Q: How does a small helical binder grip a surface of exposed aromatic and aliphatic side chains while also satisfying the hydroxyls and backbone groups among them? That is the problem posed by this site on the peptidase A2 domain-containing protein from Coxiella burnetii.

The target sequence is: MIKIDYGFFLEKQRYQNIPLTRLSSGHFILPVQINQAAPVYFLFDTGTGETTLSDHYVNYLHIHPNTHYQTQAASQGTIKVADITLKTITFNPLQTFFLKPIMLHDRKVSAANIASLARILGVAGVLGLTDVEKLQTIIDIPTQSIFIR

The starting 94-residue minibinder is: DEALREIERAYRELKRKIKRFMRELGLDYTKFLRNFEEFFDFFLLGFPNAESLIIYLKNKREQFKRAFGDDEDLEELLKAFDKVIKAAEKYAKQ

In silico complex, binder last:
Amino acid sequence: MIKIDYGFFLEKQRYQNIPLTRLSSGHFILPVQINQAAPVYFLFDTGTGETTLSDHYVNYLHIHPNTHYQTQAASQGTIKVADITLKTITFNPLQTFFLKPIMLHDRKVSAANIASLARILGVAGVLGLTDVEKLQTIIDIPTQSIFIR
Amino acid sequence: DEALREIERAYRELKRKIKRFMRELGLDYTKFLRNFEEFFDFFLLGFPNAESLIIYLKNKREQFKRAFGDDEDLEELLKAFDKVIKAAEKYAKQ
């Protein structure tokens, strides 16, 4: 069987390689820009439905929530959640000097009081399944990377 | 703390070397350097997590290596990256 360079094929289809980084905890993170601010890390978690930002990061960016924070049930107790709107979510490929970034626009996502988890992992939020689907994401387990377009 | 100050000094030196490298190649460095400094400010103010800083620096180092691997001035820049990475790794061990 002929070996196929999977990455080369996907680049021909205009996919861009975003490497995931595995933390010592086993979690995966990737760099993301919110509203053209400096890139920060987000937890890559297909087990979370909606992208969620730490309320501390939302405050840092001066984003005014669309709703008040309201208590919701979570797997380990309760969290406080509000709706927010992001102008852009930007993903930069490893070869960023020559390739344009991939952007999502006008995203309605969540803000939540997850500062303790965010601090432990060194992240500003969680990239959820809804936005993973919008990026037409292909997860490459052997190389621990994703391809998006 | 002295380990954190070592990181700060090395990071500022790396920023100056990135600026020089990009300027000599005729590249627009303004947005890159702003983002580079803002990441460090966020690290210092909010989440002094050495692991994420190390990951960020290794990623940026790889970006320069992939883009400019044949440039004779690249080796000096990569050494400056390694100095900050080593300082951050030392900080992470305490």
């Amino acid at each position: 069987m002929i070996k196929i360079d999977y990455g080369f094929f996907l680049e021909k289809q205009r996919y861009q390689n975003i490497p995931l980084t595995r933390l010592s905890s086993g979690h995966f993170i990737l760099p993301v820009q919110i509203n053209q601010a400096a890139p920060v890390y987000f937890l890559f978690d297909t087990g979370t439905g909606e992208t969620t930002l730490s309320d501390h990061y939302v405050n840092y960016l001066h984003i005014h929530p669309n709703t008040h924070y309201q208590t919701q049930a979570a797997s380990q107790g309760t969290i406080k959640v509000a709706d927010i709107t992001l102008k852009t979510i930007t993903f930069n490929p490893l070869q960023t000097f020559f390739l344009k970034p991939i952007m999502l626009h006008d995203r309605k996502v969540s803000a939540a009081n997850i500062a303790s988890l965010a601090r432990i992992l060194g992240v500003a939020g969680v990239l959820g399944l809804t936005d993973v689907e919008k990026l037409q994401t292909i997860i490459d387990i052997p190389t621990q990377s994703i391809f998006i377009r | 703390d002295e380990a954190l100050r070592e990181i700060e000094r090395a990071y500022r030196e790396l920023k100056r070397k990135i600026k020089r490298f990009m300027r000599e190649l005729g590249l627009d460095y303004t947005k890159f350097l702003r983002n580079f400094e803002e990441f460090f400010d966020f690290f210092l103010l909010g989440f002094p997590n050495a692991e994420s800083l190390i990951i960020y620096l290794k990623n940026k180092r790889e970006q320069f290596k992939r883009a400019f691997g044949d440039d004779e001035d690249l080796e000096e820049l990569l050494k400056a990256f390694d100095k900050v990475i080593k300082a951050a790794e030392k900080y992470a061990k305490q």

A: It uses its second and third helices and the loop between them. All structures and effects on binding described here are computed, not measured.

Q: In helix 3, binder Q63 rests against target L94 and F97. What does Q63->G do?

A: It is expected to enhance affinity, so this mutant becomes the parent, the design that further mutations build on. Glycine only grazes target L94 and Q95, but binder M22, F47 and A67 gain contacts with target F97, H56 and Q95, respectively. Removing the side chain may let the binder settle closer.

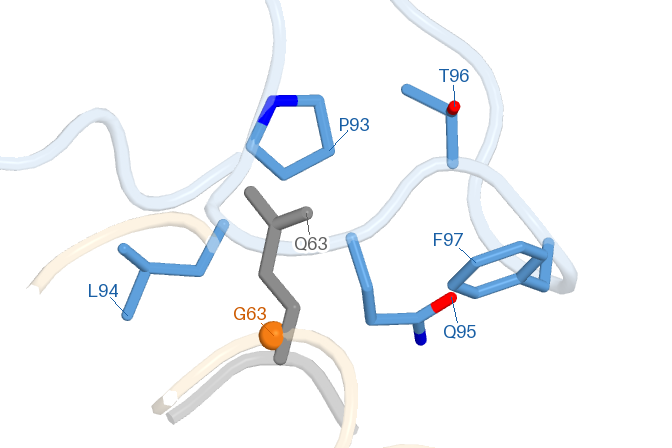
Q63->G near target L94, Q95 and F97, with the old residue gray, the new one orange and the target blue. Each close-up shows one of several predicted models, with close polar atoms joined by dashes; only those that persist from model to model count as bonds in the text.

Q: Binder E51 touches target L23 and hydrogen-bonds to S24, while binder A67 meets target Q95, F97 and F98. What about E51->K with A67->L?

A: The calculation strongly disfavors the pair, and no reliable bound structure emerges. Reversing the charge could disrupt the bonds to S24, or leucine could crowd the target loop, but the effects cannot be separated.

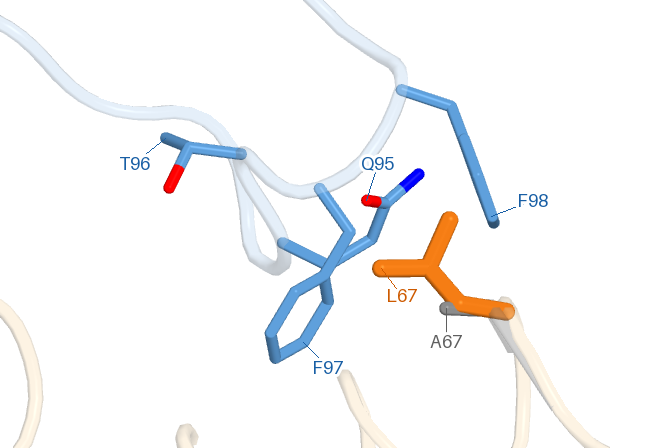
A67->L, overlaid on the parent's pose, beside target Q95, F97 and F98.

Q: Binder N59, in helix 3, hydrogen-bonds to target Y41 and touches L94. How does N59->Q fare?

A: This mutant is favored by the calculation and becomes the parent. Glutamine keeps both partners, reaches target P19 and adds a hydrogen bond to target T21. Its extra methylene probably lets the amide bridge the T21 and Y41 hydroxyls.

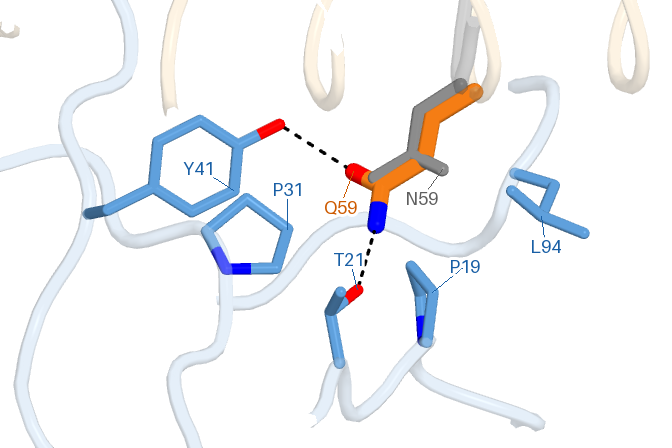
N59->Q among target P19, T21, Y41 and L94.

Q: Binder L45 just brushes target Y60, and binder N49, in the loop, hydrogen-bonds to the backbone of target I120 and touches G122. What follows from L45->I with N49->A?

A: Together they are expected to reduce affinity sharply, and the binder's placement becomes uncertain. Alanine cannot make the amide's hydrogen bond, and beta-branched isoleucine may sit poorly in helix 2. Either could be responsible.

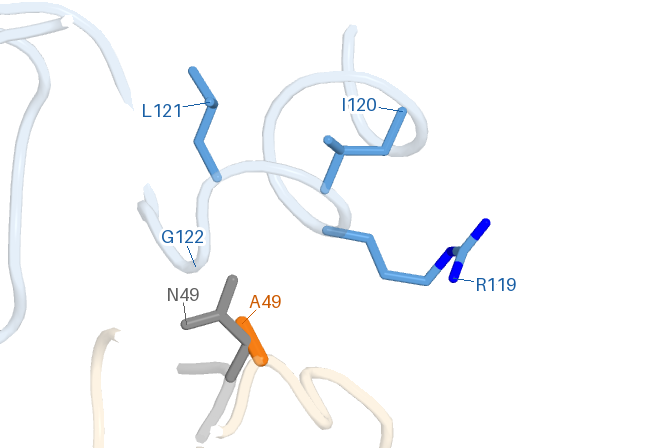
N49->A beside target R119, I120, L121 and G122.

Q: In helix 2, binder N35 lies against target A38 and P39. What happens with N35->G?

A: It is heavily disfavored by the calculation. Glycine keeps only a glancing contact with A38, and binder F32 loses target F97. The likely cost is lost packing, perhaps compounded by a more flexible helix.

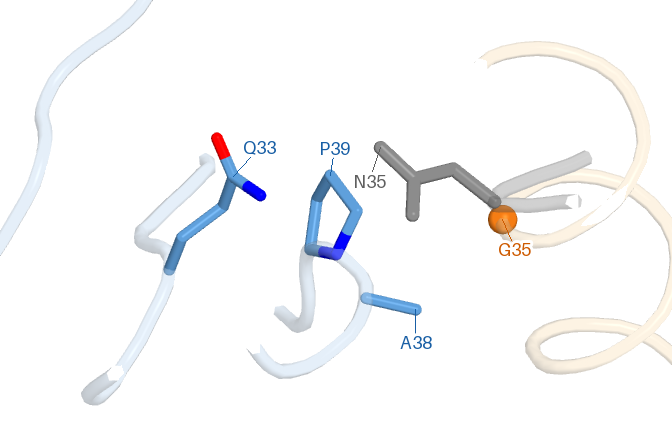
N35->G near target Q33, A38 and P39.

Q: Binder S52, early in helix 3, sits against target Y41 and G122. And S52->I?

A: That mutation is expected to reduce affinity. Isoleucine has the same partners, and some contacts form elsewhere, but binder Y56 loses its backbone hydrogen bond to target Y41, and binder Q59 loses target P19. With its present neighbors, isoleucine may be too bulky.

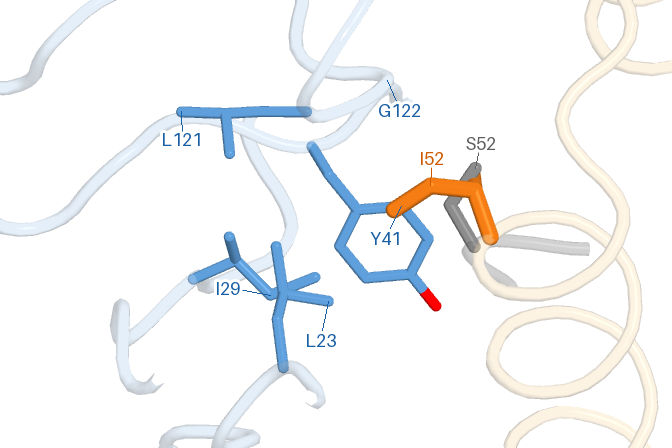
S52->I among target I29, Y41 and G122.

Q: Binder L14, in helix 1, has no lasting target contact, while F42, in helix 2, nestles against target V40, Y57 and Y60. What of L14->A with F42->Y?

A: The calculation favors the pair, and both pass into the parent. Tyrosine keeps the ring's contacts, touches target A38 and hydrogen-bonds to its backbone, while binder A14 stays off the interface. The new hydroxyl is a plausible explanation, though neither mutation is assessed alone.

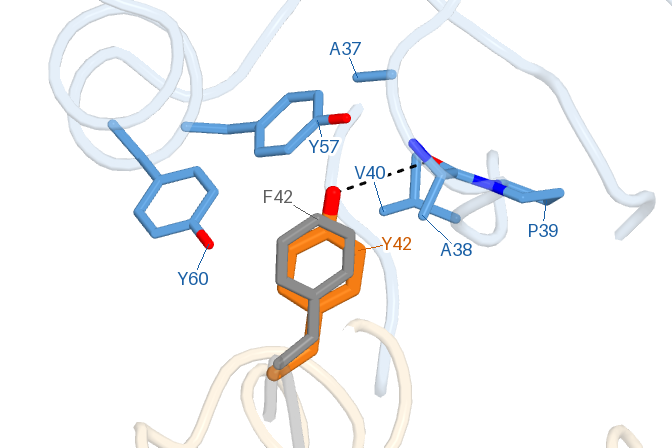
F42->Y with target A38, V40, Y57 and Y60.

Q: Binder I55 contacts target T21 and Y41, and binder F68 contacts target F97 and F98. How do I55->M and F68->Y do together?

A: They are expected to reduce affinity greatly, and the model offers no dependable complex. Longer, flexible methionine may fit poorly against the target strands, or the tyrosine hydroxyl may be buried without a partner.

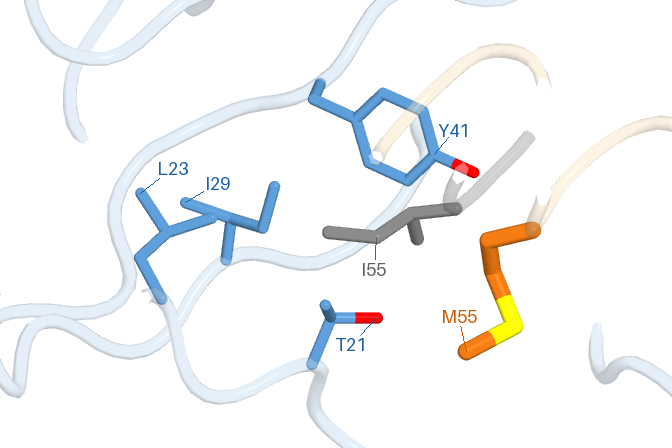
I55->M near target T21, L23, I29 and Y41.

Q: The binder's loop residue F47 leans on target H56, Y57 and Y60. What does F47->R bring?

A: Arginine is strongly disfavored by the calculation. There is no trustworthy structure to read contacts from, but this aromatic face of a target helix presumably suits a nonpolar ring better than a flexible, charged chain.

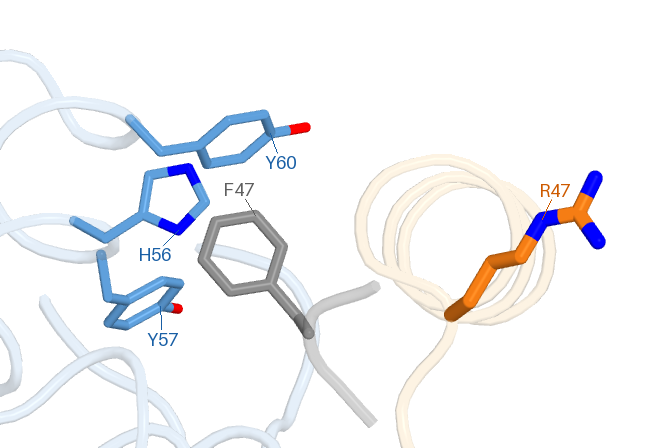
F47->R, overlaid on the parent's pose, against target H56, Y57 and Y60.

Q: Binder Q59 touches target P19, Y41 and L94 and hydrogen-bonds to T21 and Y41. What is predicted for Q59->K?

A: Lysine is expected to reduce affinity substantially. It only skims T21 and Y41, and farther along the helix, binder R66 loses target L94 while binder A67 loses target Q95 and F97. An amide both donates and accepts hydrogen bonds, whereas charged lysine only donates, which probably breaks the bridge.

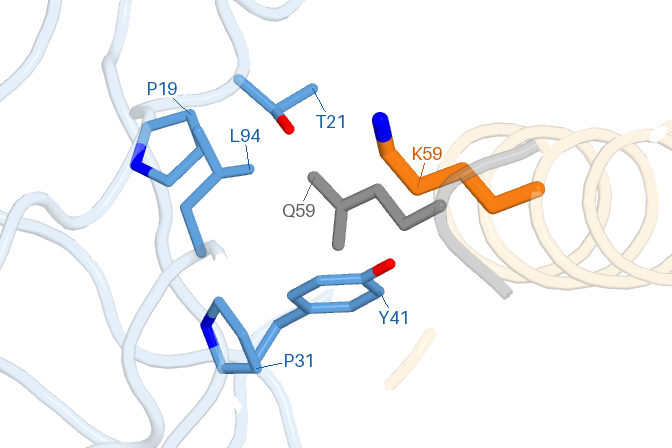
Q59->K among target P19, T21, Y41 and L94.

Q: Binder L45 now rests on target Y60 and makes a backbone hydrogen bond to target R119, while binder G63 grazes target L94, Q95 and F97. What about L45->I with G63->A?

A: The calculation disfavors this mutant by a wide margin. Isoleucine keeps Y60 but loses the R119 bond, and alanine makes only faint contacts. Binder M22, Q59 and R66 lose target F97, P19 and L94, respectively. Even a methyl at 63 might hold helix 3 away, but L45->I also appears in an earlier disfavored pair and remains a suspect.

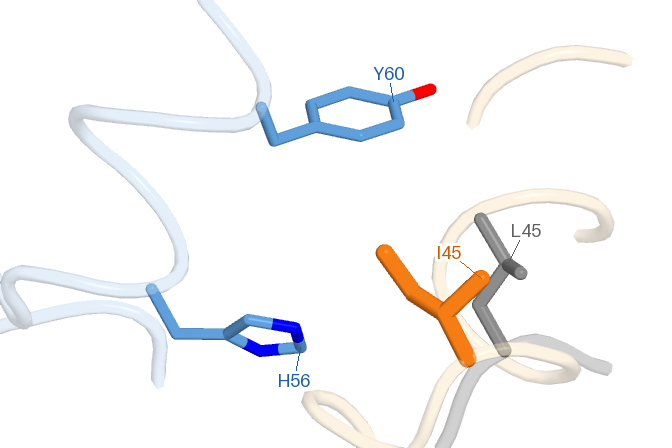
L45->I beside target H56 and Y60.

Q: Binder F39, in helix 2, lies against target Y41, and binder A67 against target Q95, F97 and F98. What comes of F39->E with A67->F?

A: Affinity is expected to fall steeply, and no convincing bound arrangement appears. Glutamate replaces aromatic packing with a charge, while phenylalanine may overfill the space that alanine occupies. Either or both could matter.

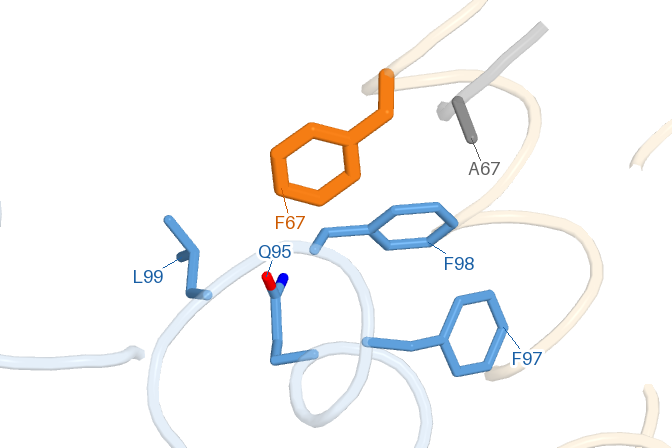
A67->F near target Q95, F97 and F98.

Q: Binder S52 still meets target Y41 and G122, and binder F68 meets target F97 and F98. How about S52->D with F68->Y?

A: This combination is strongly disfavored by the calculation, with the binding geometry unresolved. Burying aspartate could be costly. However, both mutants containing F68->Y fare badly, so the added hydroxyl is also a candidate.

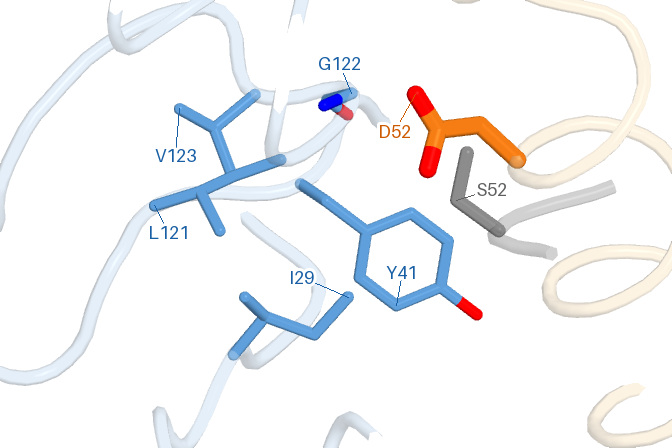
S52->D among target I29, Y41, L121 and G122.

Q: What does F39->D do alone, replacing the binder ring that touches target Y41?

A: It is expected to reduce affinity severely, and the binder cannot be placed with confidence. This isolates position 39, where a short, charged side chain probably cannot replace the ring's packing and is costly to strip of water.

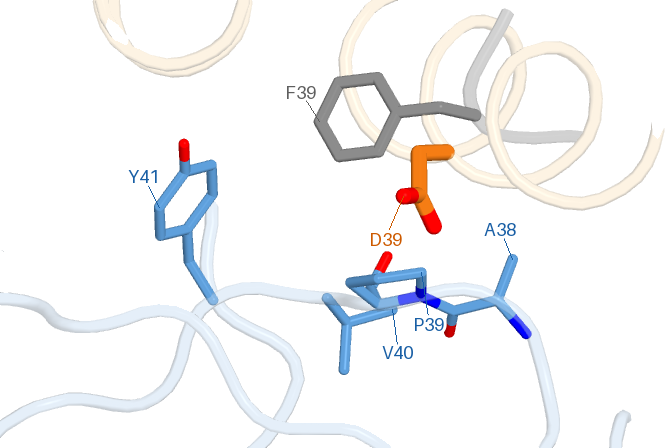
F39->D, overlaid on the parent's pose, near target P39, V40 and Y41.

Q: Binder S52 and I55 sit a helical turn apart, both on target Y41, with the first also touching target G122 and the second target T21. What about S52->V with I55->V?

A: The pair is expected to enhance affinity and joins the parent. Both valines keep those contacts, and V52 adds target I29, although binder Y56 loses its backbone hydrogen bond to Y41. Valine may fit at 52 where isoleucine is too large, or trimming 55 may make room. Neither mutation can take sole credit.

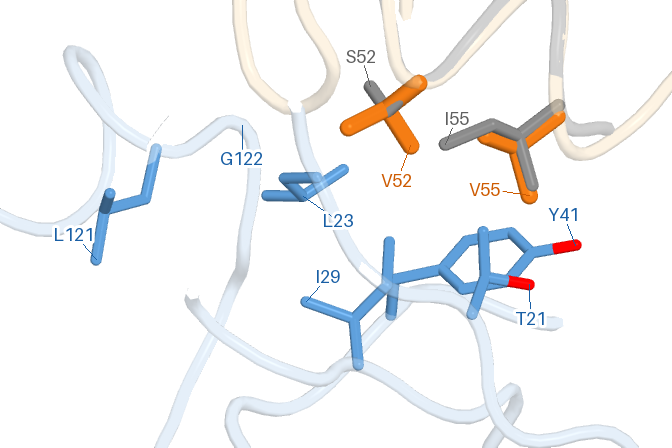
S52->V and I55->V against target T21, I29, Y41 and G122.

Q: Binder L45 lies against target Y60. How does L45->D compare?

A: Predicted affinity is essentially unchanged, so the parent keeps leucine. Aspartate hydrogen-bonds to Y60, and that bond may roughly repay the lost packing.

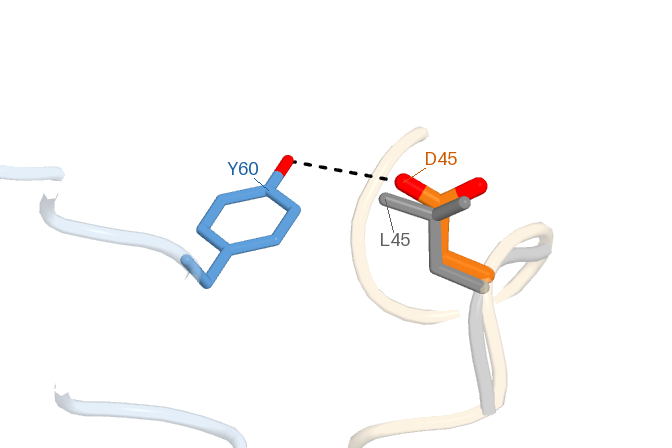
L45->D beside target Y60.

Q: Binder Y42 contacts target A38, V40, Y57 and Y60, with hydrogen bonds to the A38 backbone and Y57. Binder Q59 bridges target T21 and Y41 and touches P19 and L94. What do Y42->W and Q59->I do?

A: They are disfavored by the calculation. Tryptophan retains V40, Y57 and Y60, and isoleucine retains P19, Y41 and L94, but the hydrogen bonds vanish at both positions. Binder F47 also loses target Y57 and Y60, perhaps displaced by the larger ring. Packing alone seems a poor substitute, though each mutation's share is unknown.

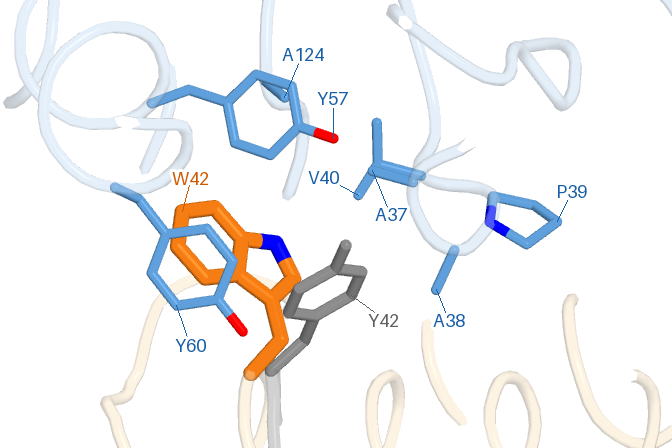
Y42->W with target A38, V40, Y57 and Y60.

Q: Which design comes out best overall?

A: The one carrying L14->A, F42->Y, S52->V, I55->V, N59->Q and Q63->G. The calculation strongly favors it over the start and models its interface with confidence.

Its sequence is: DEALREIERAYREAKRKIKRFMRELGLDYTKFLRNFEEFFDYFLLGFPNAEVLIVYLKQKREGFKRAFGDDEDLEELLKAFDKVIKAAEKYAKQ

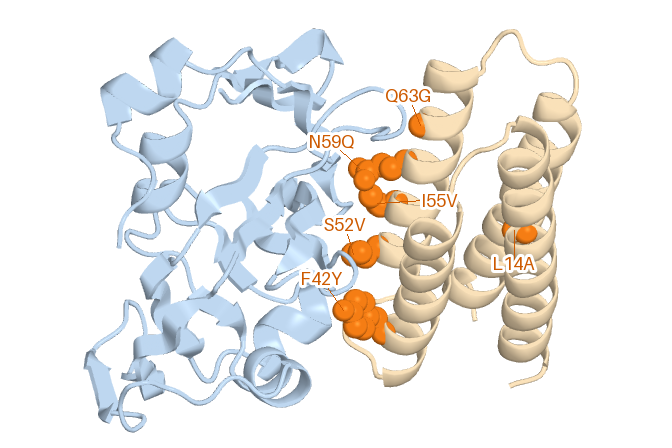
The final complex, with the target pale blue, the binder pale orange and the mutated side chains as orange spheres.

Q: So what does this target want from a binder?

A: The predictions favor close nonpolar packing combined with well-placed, neutral hydrogen-bonding groups. On the binder, that means phenylalanine at 39 for target Y41 and at 47 for target H56, Y57 and Y60. Glutamine at 59 bridges target T21 and Y41, asparagine at 35 covers target A38 and P39, and glycine at 63 seems to allow a close approach to the target loop around F97.

From paired mutations, and so less certainly, they favor tyrosine at 42 for the target A38 backbone and valines at 52 and 55 around target Y41. On the same terms, they favor keeping binder N49 and E51 for hydrogen bonds, and A67 and F68 for packing on target F97 and F98.

The predictions argue against an acid at 39, arginine at 47, lysine at 59, glycine at 35 and isoleucine at 52, and possibly against bulk at 67. Charge is not excluded everywhere: position 45 accepts aspartate, apparently because target Y60 offers it a hydrogen bond.